A binder to this site must cover exposed hydrocarbon without stranding the polar groups around it. The target is a response regulator transcription factor from Actinomycetota, and the site combines leucine and phenylalanine side chains with charged residues and stretches of loop backbone. Burying nonpolar surface is generally favorable, whereas burying a polar group costs energy unless a partner replaces the water it loses.

All structures and outcomes described here are model predictions, untested by experiment.

Target sequence: MDPHNPGGQRVLVIDDERLLALARLALSKNGLEVQTATSGLEGLSRLGDSEPDLVILDVVMPDVSGWEVLRRIRESSDIPVMLLSGRDSDVDKARGLDLGADDYLTKPFSFLEFEARVRALLRRSGAQAGRKP

Starting binder, a 68-residue minibinder: SMSLEELIEEFRRAIRELRRALRAKEIEIEEAGGPDEELEYEAEVLRADIEHFESYLADLERELRAAQ

In silico complex, binder last:
């Protein structure tokens, strides 16, 4: 066990392969531990196996939608969730936030913006560290 | 866990892939025959990401020199 400093915070990214490769490099350079999934079902499986500090979740996936994954996360957890979407619609943004997402980022986005939003959400998670389920 | 040298090579590969994607996007823009706001925005995002990852690579290369 590492009782004094668990190292970097953990982020689960659920999206396609190309985004995952870039996200892994960028977030790891920032000292984060990155887990990945290429489908909604794989993402749910990883959530059952681990307790990330942040979930980054594509809305559109071929098997289980990001909306469904978010709903299932919120049945038992307040872990921060950032949604990623190729759809730039005020209705979809409002829906995501109403379902309990903490941020919504429209593709395409720069990795500079992506990383800043990740840091902001992790600051919130770190401030809430004593409230683990 | 990846060594510093391995991480540097991974960033080099990522930058090459981003540059390849940018060249492909630039060809799409030329073939469109006029301004296309969505294609131009996508190219600008790719350029921004190349610069960002190049900055990370420069940091890592500096770290490698300092360790030697």
């Amino acid at each position: 066990m590492d009782p004094h400093n668990p190292g970097g915070q953990r982020v689960l990214v659920i999206d396609d392969e190309r985004l995952l490769a870039l996200a892994r490099l960028a977030l790891s350079k920032n000292g984060l531990e990155v887990q990945t999934a290429t489908s909604g079902l794989e993402g749910l499986s990883r959530l059952g196996d681990s307790e990330p500090d942040l979930v980054i979740l594509d809305v559109v996936m071929p098997d289980v939608s990001g909306w469904e994954v978010l709903r299932r996360i919120r049945e038992s957890s307040d872990i921060p969730v950032m949604l990623l979407s190729g759809r730039d619609s005020d209705v979809d943004k409002a829906r995501g936030l109403d379902l309990g997402a903490d941020d919504y980022l429209t593709k395409p986005f720069s990795f500079l913006e992506f990383e800043a939003r990740v840091r902001a959400l992790l600051r919130r998670s770190g401030a809430q560290a004593g409230r683990k389920p | 866990s990846m060594s510093l040298e391995e991480l540097i090579e991974e960033f080099r590969r990522a930058i090459r892939e981003l540059r390849r994607a940018l060249r492909a996007k630039e060809i799409e823009i030329e073939e469109a025959g006029g301004p296309d706001e969505e294609l131009e925005y996508e190219a600008e995002v790719l350029r921004a990401d190349i610069e960002h990852f190049e900055s990370y690579l420069a940091d890592l290369e500096r770290e490698l020199r300092a360790a030697q």

The starting binder engages the target mainly through helix 2, with support from helix 1. Each mutant is made from, and compared with, the best design so far, called the parent.

## Mutant 1: E42L

The mutation is E to L at position 42, in helix 2, where the glutamate only grazes target P108. Versus the parent, E42L is predicted to bind far worse. The mutant has no reliable bound pose. So marginal a contact does not explain a loss this large, and the mutation is discarded.

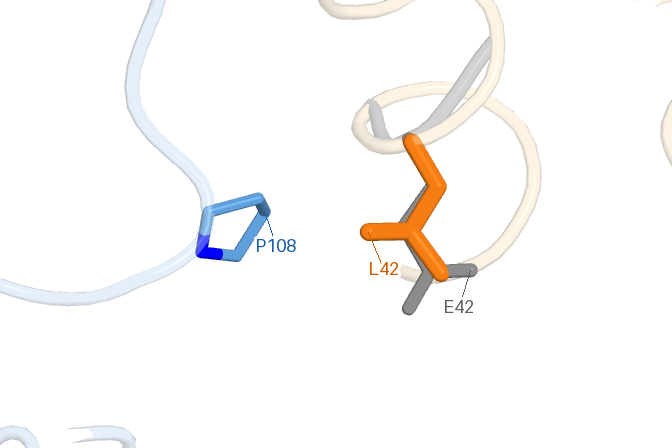
E42L overlaid on the parent's pose near target P108, with the old side chain in gray, the new one in orange and target residues in blue. In every panel, a dashed line is a polar contact in that particular model; some don't hold up in repeat predictions, and the text doesn't count them.

## Mutant 2: F53M

The mutation is F to M at position 53, in helix 2, whose ring rests against target L22 and F111. The predicted effect on target engagement is a large reduction relative to the parent. The complex can no longer be modelled with confidence. Methionine is also hydrophobic, but its flexible chain probably cannot reproduce the broad, rigid face of a phenyl ring.

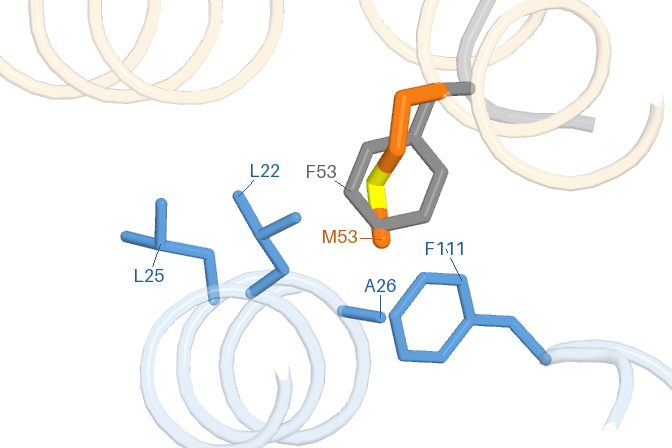
F53M with target L22, L25, A26 and F111.

## Mutant 3: Y41M

The mutation is Y to M at position 41, in helix 2, where the tyrosine lies against target P108. Predicted binding deteriorates versus the parent. M41 makes no lasting contact with the target, and binder L18 loses its contact with target L22. Aromatic rings stack well on proline, which may be why the tyrosine serves better here.

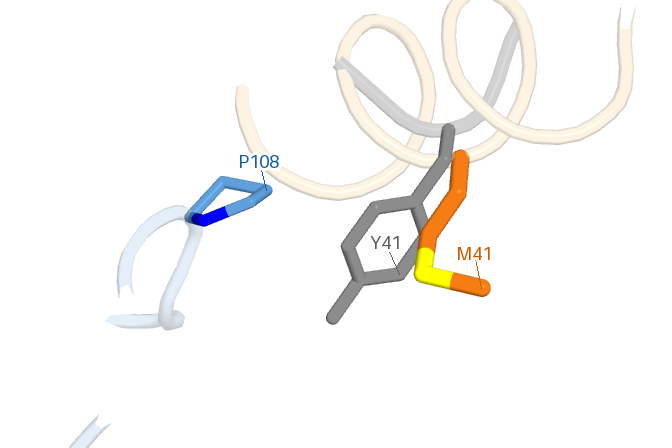
Y41M with target P108.

## Mutant 4: L60W

The mutation is L to W at position 60, late in helix 2, where the leucine contacts target K29. L60W is predicted to underperform the parent by a wide margin. No dependable binding geometry emerges. The fused rings of tryptophan may be too wide for the space beside the lysine.

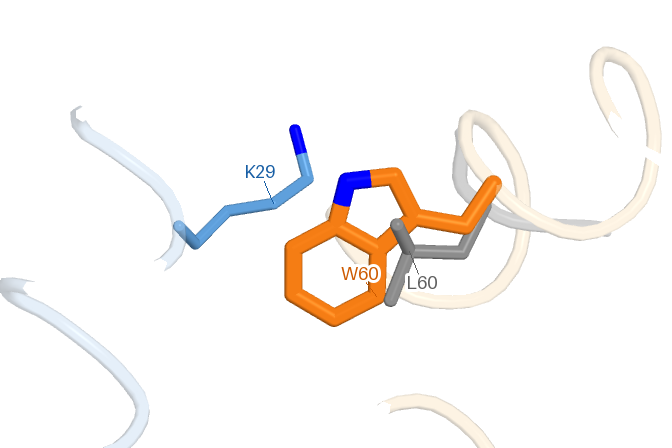
L60W overlaid on the parent's pose, with target K29.

## Mutant 5: E10K

The mutation is E to K at position 10, in helix 1, where the glutamate leans on target L25. In the E10K mutant, the modelled association with the target is far weaker than in the parent. Its placement on the target is uncertain. Contact with a leucine implies no preference for charge, but target R24 is nearby and could repel the lysine.

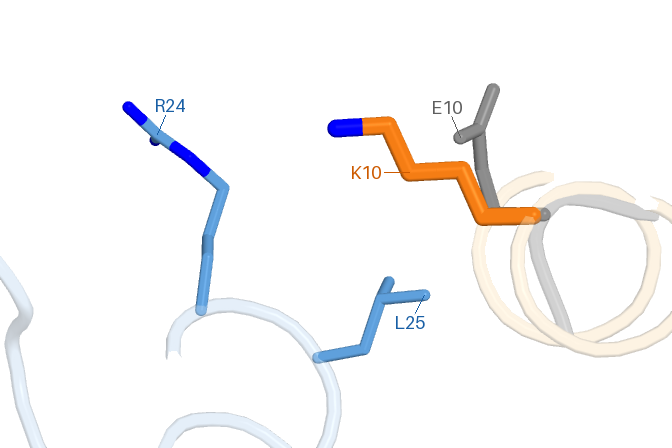
E10K overlaid on the parent's pose, with target R24 and L25.

## Mutant 6: D49Q

The mutation is D to Q at position 49, in helix 2. The aspartate sits against target S110 and F111 and hydrogen-bonds to the F111 backbone. Versus the parent, D49Q is predicted to bind far worse. It yields no trustworthy complex. Backbone groups have little freedom to move, so the extra methylene of glutamine plausibly carries its polar end past the bonding position.

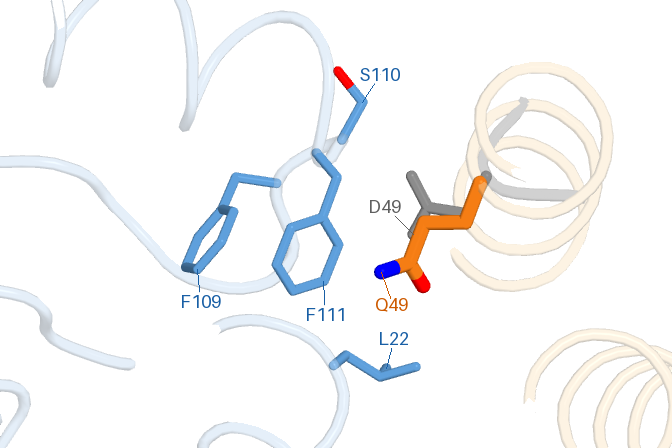
D49Q overlaid on the parent's pose, with target L22, F109, S110 and F111.

## Mutant 7: F53H

The mutation is F to H at position 53, replacing the ring that contacts target L22 and F111. Predicted target engagement is sharply reduced relative to the parent. The bound orientation is poorly defined. Histidine keeps a flat ring, but it is smaller and more polar, and its nitrogens probably find no partners among these nonpolar side chains.

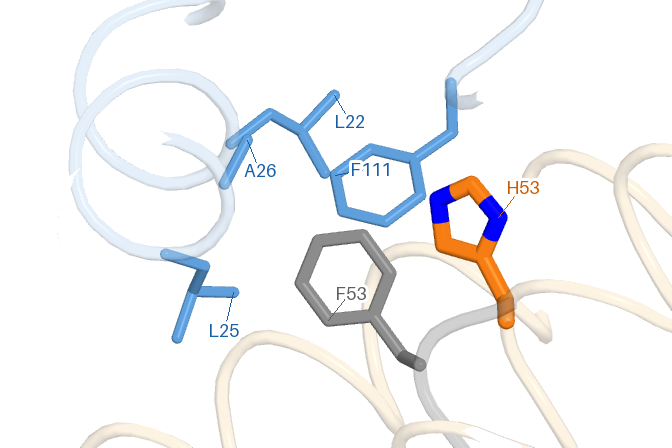
F53H with target L22, L25, A26 and F111.

## Mutant 8: F53Y

The mutation is F to Y at position 53, adding a hydroxyl to the ring beside target L22 and F111. Predicted binding deteriorates steeply versus the parent. Again, no convincing pose is obtained. Because the ring is preserved, the likely cause is a hydroxyl that lacks either room or a hydrogen-bond partner. The starting design remains the parent.

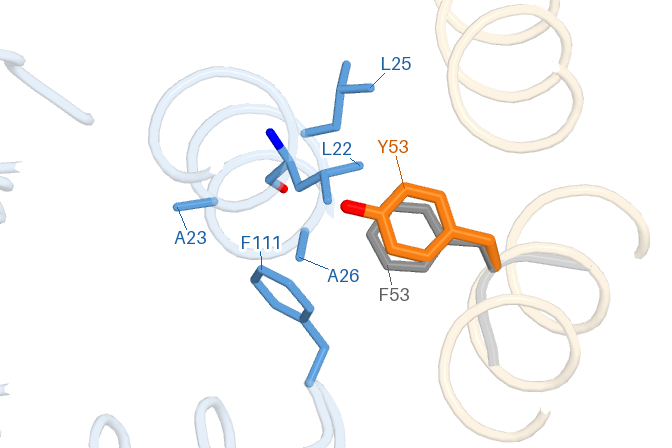
F53Y overlaid on the parent's pose, with target L22, A23, L25, A26 and F111.

## Mutant 9: V45I

The mutation is V to I at position 45, in helix 2, where the valine contacts target F109. V45I is predicted to outperform the parent. I45 keeps the F109 contact and also reaches target S110, while farther along the helix binder D59 forms a salt bridge with target K29. The added carbon probably fills space against the loop while preserving the branched, nonpolar character of valine. This mutant becomes the parent.

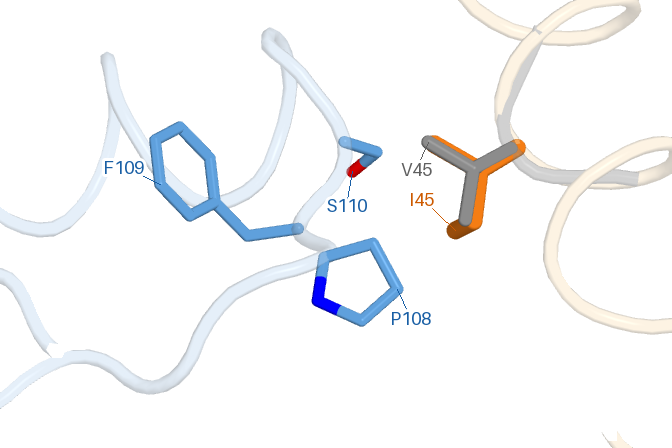
V45I with target P108, F109 and S110.

## Mutant 10: D36N

The mutation is D to N at position 36, in the binder's connecting loop, where the aspartate has no persistent contact with the target. In the D36N mutant, the modelled association is about as strong as in the parent. N36 likewise stays clear of the target, which probably explains why removing the charge matters little. The mutation is not carried forward.

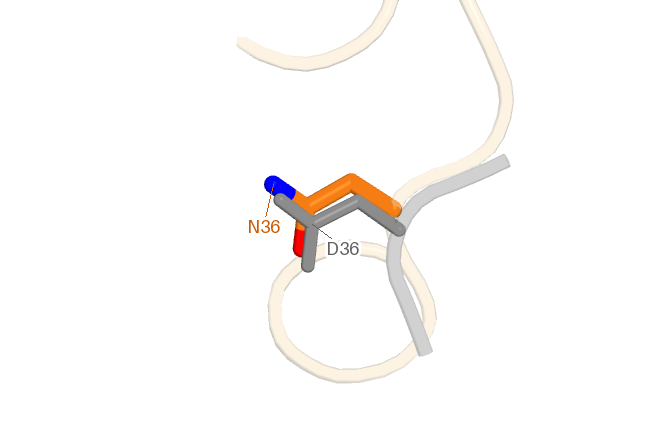
D36N, with no target residue near enough to be drawn.

## Mutant 11: L60Y

The mutation is L to Y at position 60, replacing the leucine that lies along target K29. Versus the parent, L60Y is predicted to bind better. Y60 retains that contact and adds a hydrogen bond to target S28. Elsewhere, binder F53 gains target L25, binder L18 loses target L22, and binder Y56 loses its hydrogen bond to target N30 and its packing against target E115.

Tyrosine is narrower than the tryptophan tried earlier, and its hydroxyl points outward from the ring tip. That shape appears to let it follow the lysine's hydrocarbon chain and reach the serine. The parent now carries V45I and L60Y.

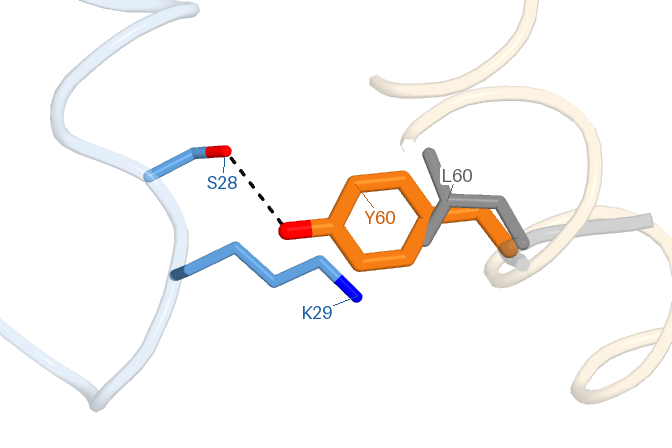
L60Y with target S28 and K29.

## Mutant 12: Y56F

The mutation is Y to F at position 56, in helix 2. The tyrosine contacts target A26 and K29 and hydrogen-bonds to target E115. The predicted effect on target engagement is a severe reduction relative to the parent. The mutant cannot be placed reliably on the target. Only the hydroxyl is removed, which suggests that its bond to E115 is an important anchor.

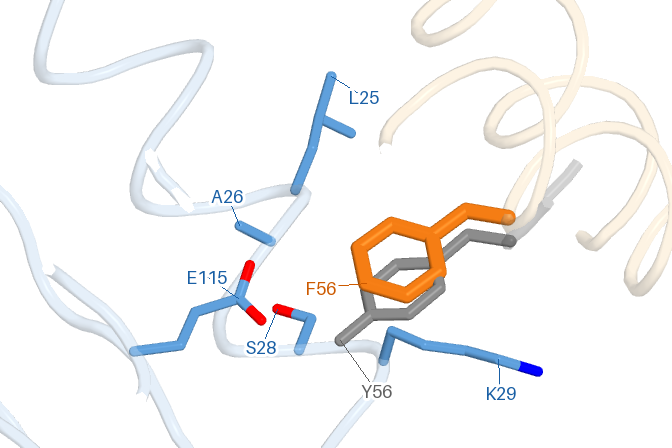
Y56F with target L25, A26, S28, K29 and E115.

## Mutant 13: H52Y

The mutation is H to Y at position 52, in helix 2. The histidine sits against target L112 and E115 and hydrogen-bonds to the latter. Predicted binding deteriorates greatly versus the parent. Y52 still bonds to E115, but now packs against target A26 and F111 instead. Binder F53 and Y56 both lose A26, and binder I45 loses target S110. The larger ring seems to intrude on its neighbors' space, a cost that the retained hydrogen bond does not offset.

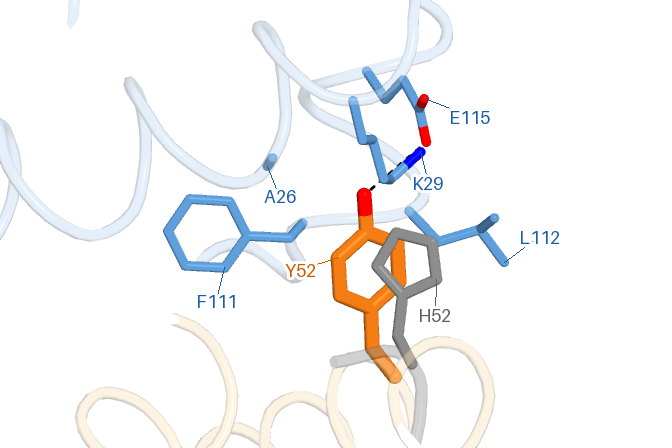
H52Y with target A26, K29, F111, L112 and E115.

## Mutant 14: D49N

The mutation is D to N at position 49, where the parent's aspartate contacts target F111 and hydrogen-bonds to its backbone. D49N is predicted to outperform the parent. N49 bonds to the backbone of both F109 and F111 and packs against S110 and F111. Binder Y56 regains its packing on target E115, while binder I45 gives up target S110.

Aspartate can only accept hydrogen bonds, whereas asparagine can also donate to a backbone carbonyl and is less costly to bury. Glutamine has the same amide, so the contrast with D49Q suggests that the short reach matters too. D49N joins V45I and L60Y in the parent.

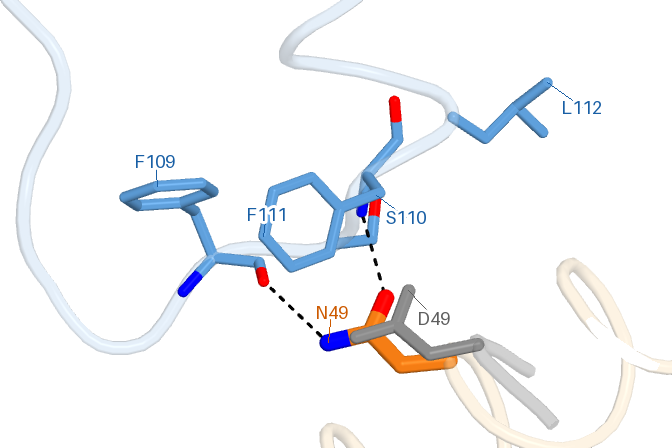
D49N with target F109, S110, F111 and L112.

## Mutant 15: E10R

The mutation is E to R at position 10, where the glutamate still touches target L25. In the E10R mutant, the modelled association with the target is far weaker than in the parent. No well-defined complex results. Lysine and arginine thus fare alike, consistent with repulsion by target R24, although their greater length could also contribute.

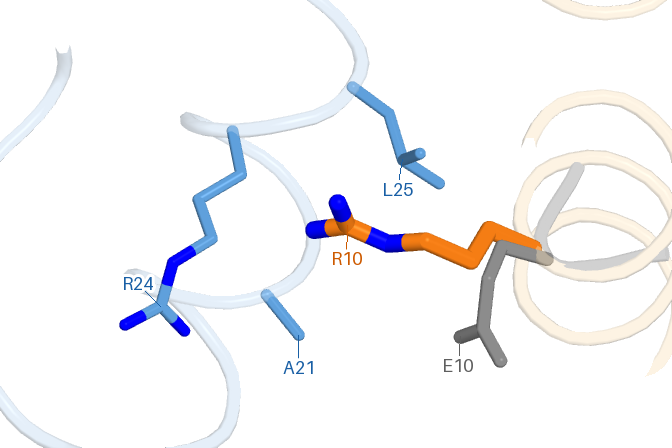
E10R overlaid on the parent's pose, with target A21, R24 and L25.

## Mutant 16: F53S

The mutation is F to S at position 53, whose ring now contacts target L22, L25, A26 and F111. Versus the parent, F53S is predicted to bind far worse. S53 merely brushes F111, and binder Y60 loses its hydrogen bond to target S28. Serine presumably leaves the hydrophobic patch unfilled. Together with the other substitutions here, this points to a need for both the shape and the nonpolar character of phenylalanine.

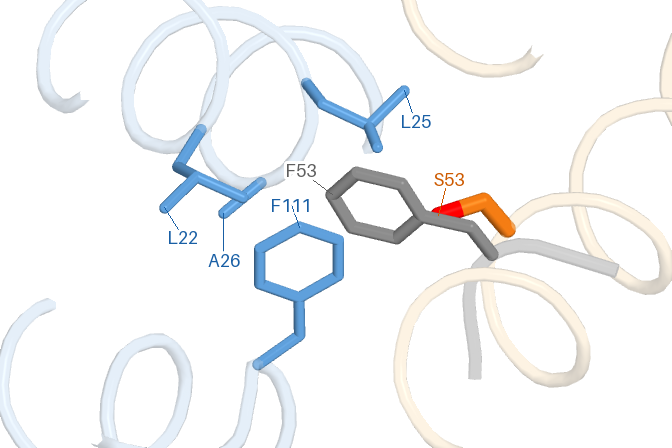
F53S with target L22, L25, A26 and F111.

## The final design

The best design is mutant 14, which combines V45I, D49N and L60Y. It is predicted to bind far better than the starting binder, and its interface is modelled with confidence.

Final sequence: SMSLEELIEEFRRAIRELRRALRAKEIEIEEAGGPDEELEYEAEILRANIEHFESYLADYERELRAAQ

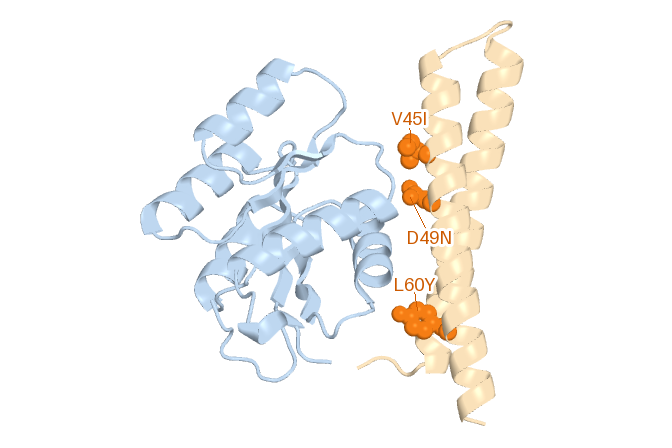
The final complex, with the target in pale blue, the binder in pale orange and the side chains that differ from the start as orange spheres.

## What the target asks of a binder

The predictions favor a helix that places phenylalanine at binder position 53 against target L22, L25, A26 and F111, flanked by well-fitted polar groups. Target E115 is best met by a compact histidine at binder position 52 and a tyrosine, with its hydroxyl, at 56. Along the target loop from P108 to F111, the favored binder residues are an aromatic tyrosine at 41, a branched isoleucine at 45 and a short, backbone-bonding asparagine at 49.

At the other end, binder Y60 pairs with target S28 and lies along K29, which also forms a salt bridge with binder D59. Helix 1 supports this face, with binder L7 on target S28 and binder E10 and F11 on target L25.

The predictions disfavor positive side chains at binder position 10, methionine at 41, leucine at 42, a longer amide at 49, a larger ring at 52, loss of the hydroxyl at 56 and tryptophan at 60. They also disfavor every replacement tried for F53, whether more flexible, more polar or smaller.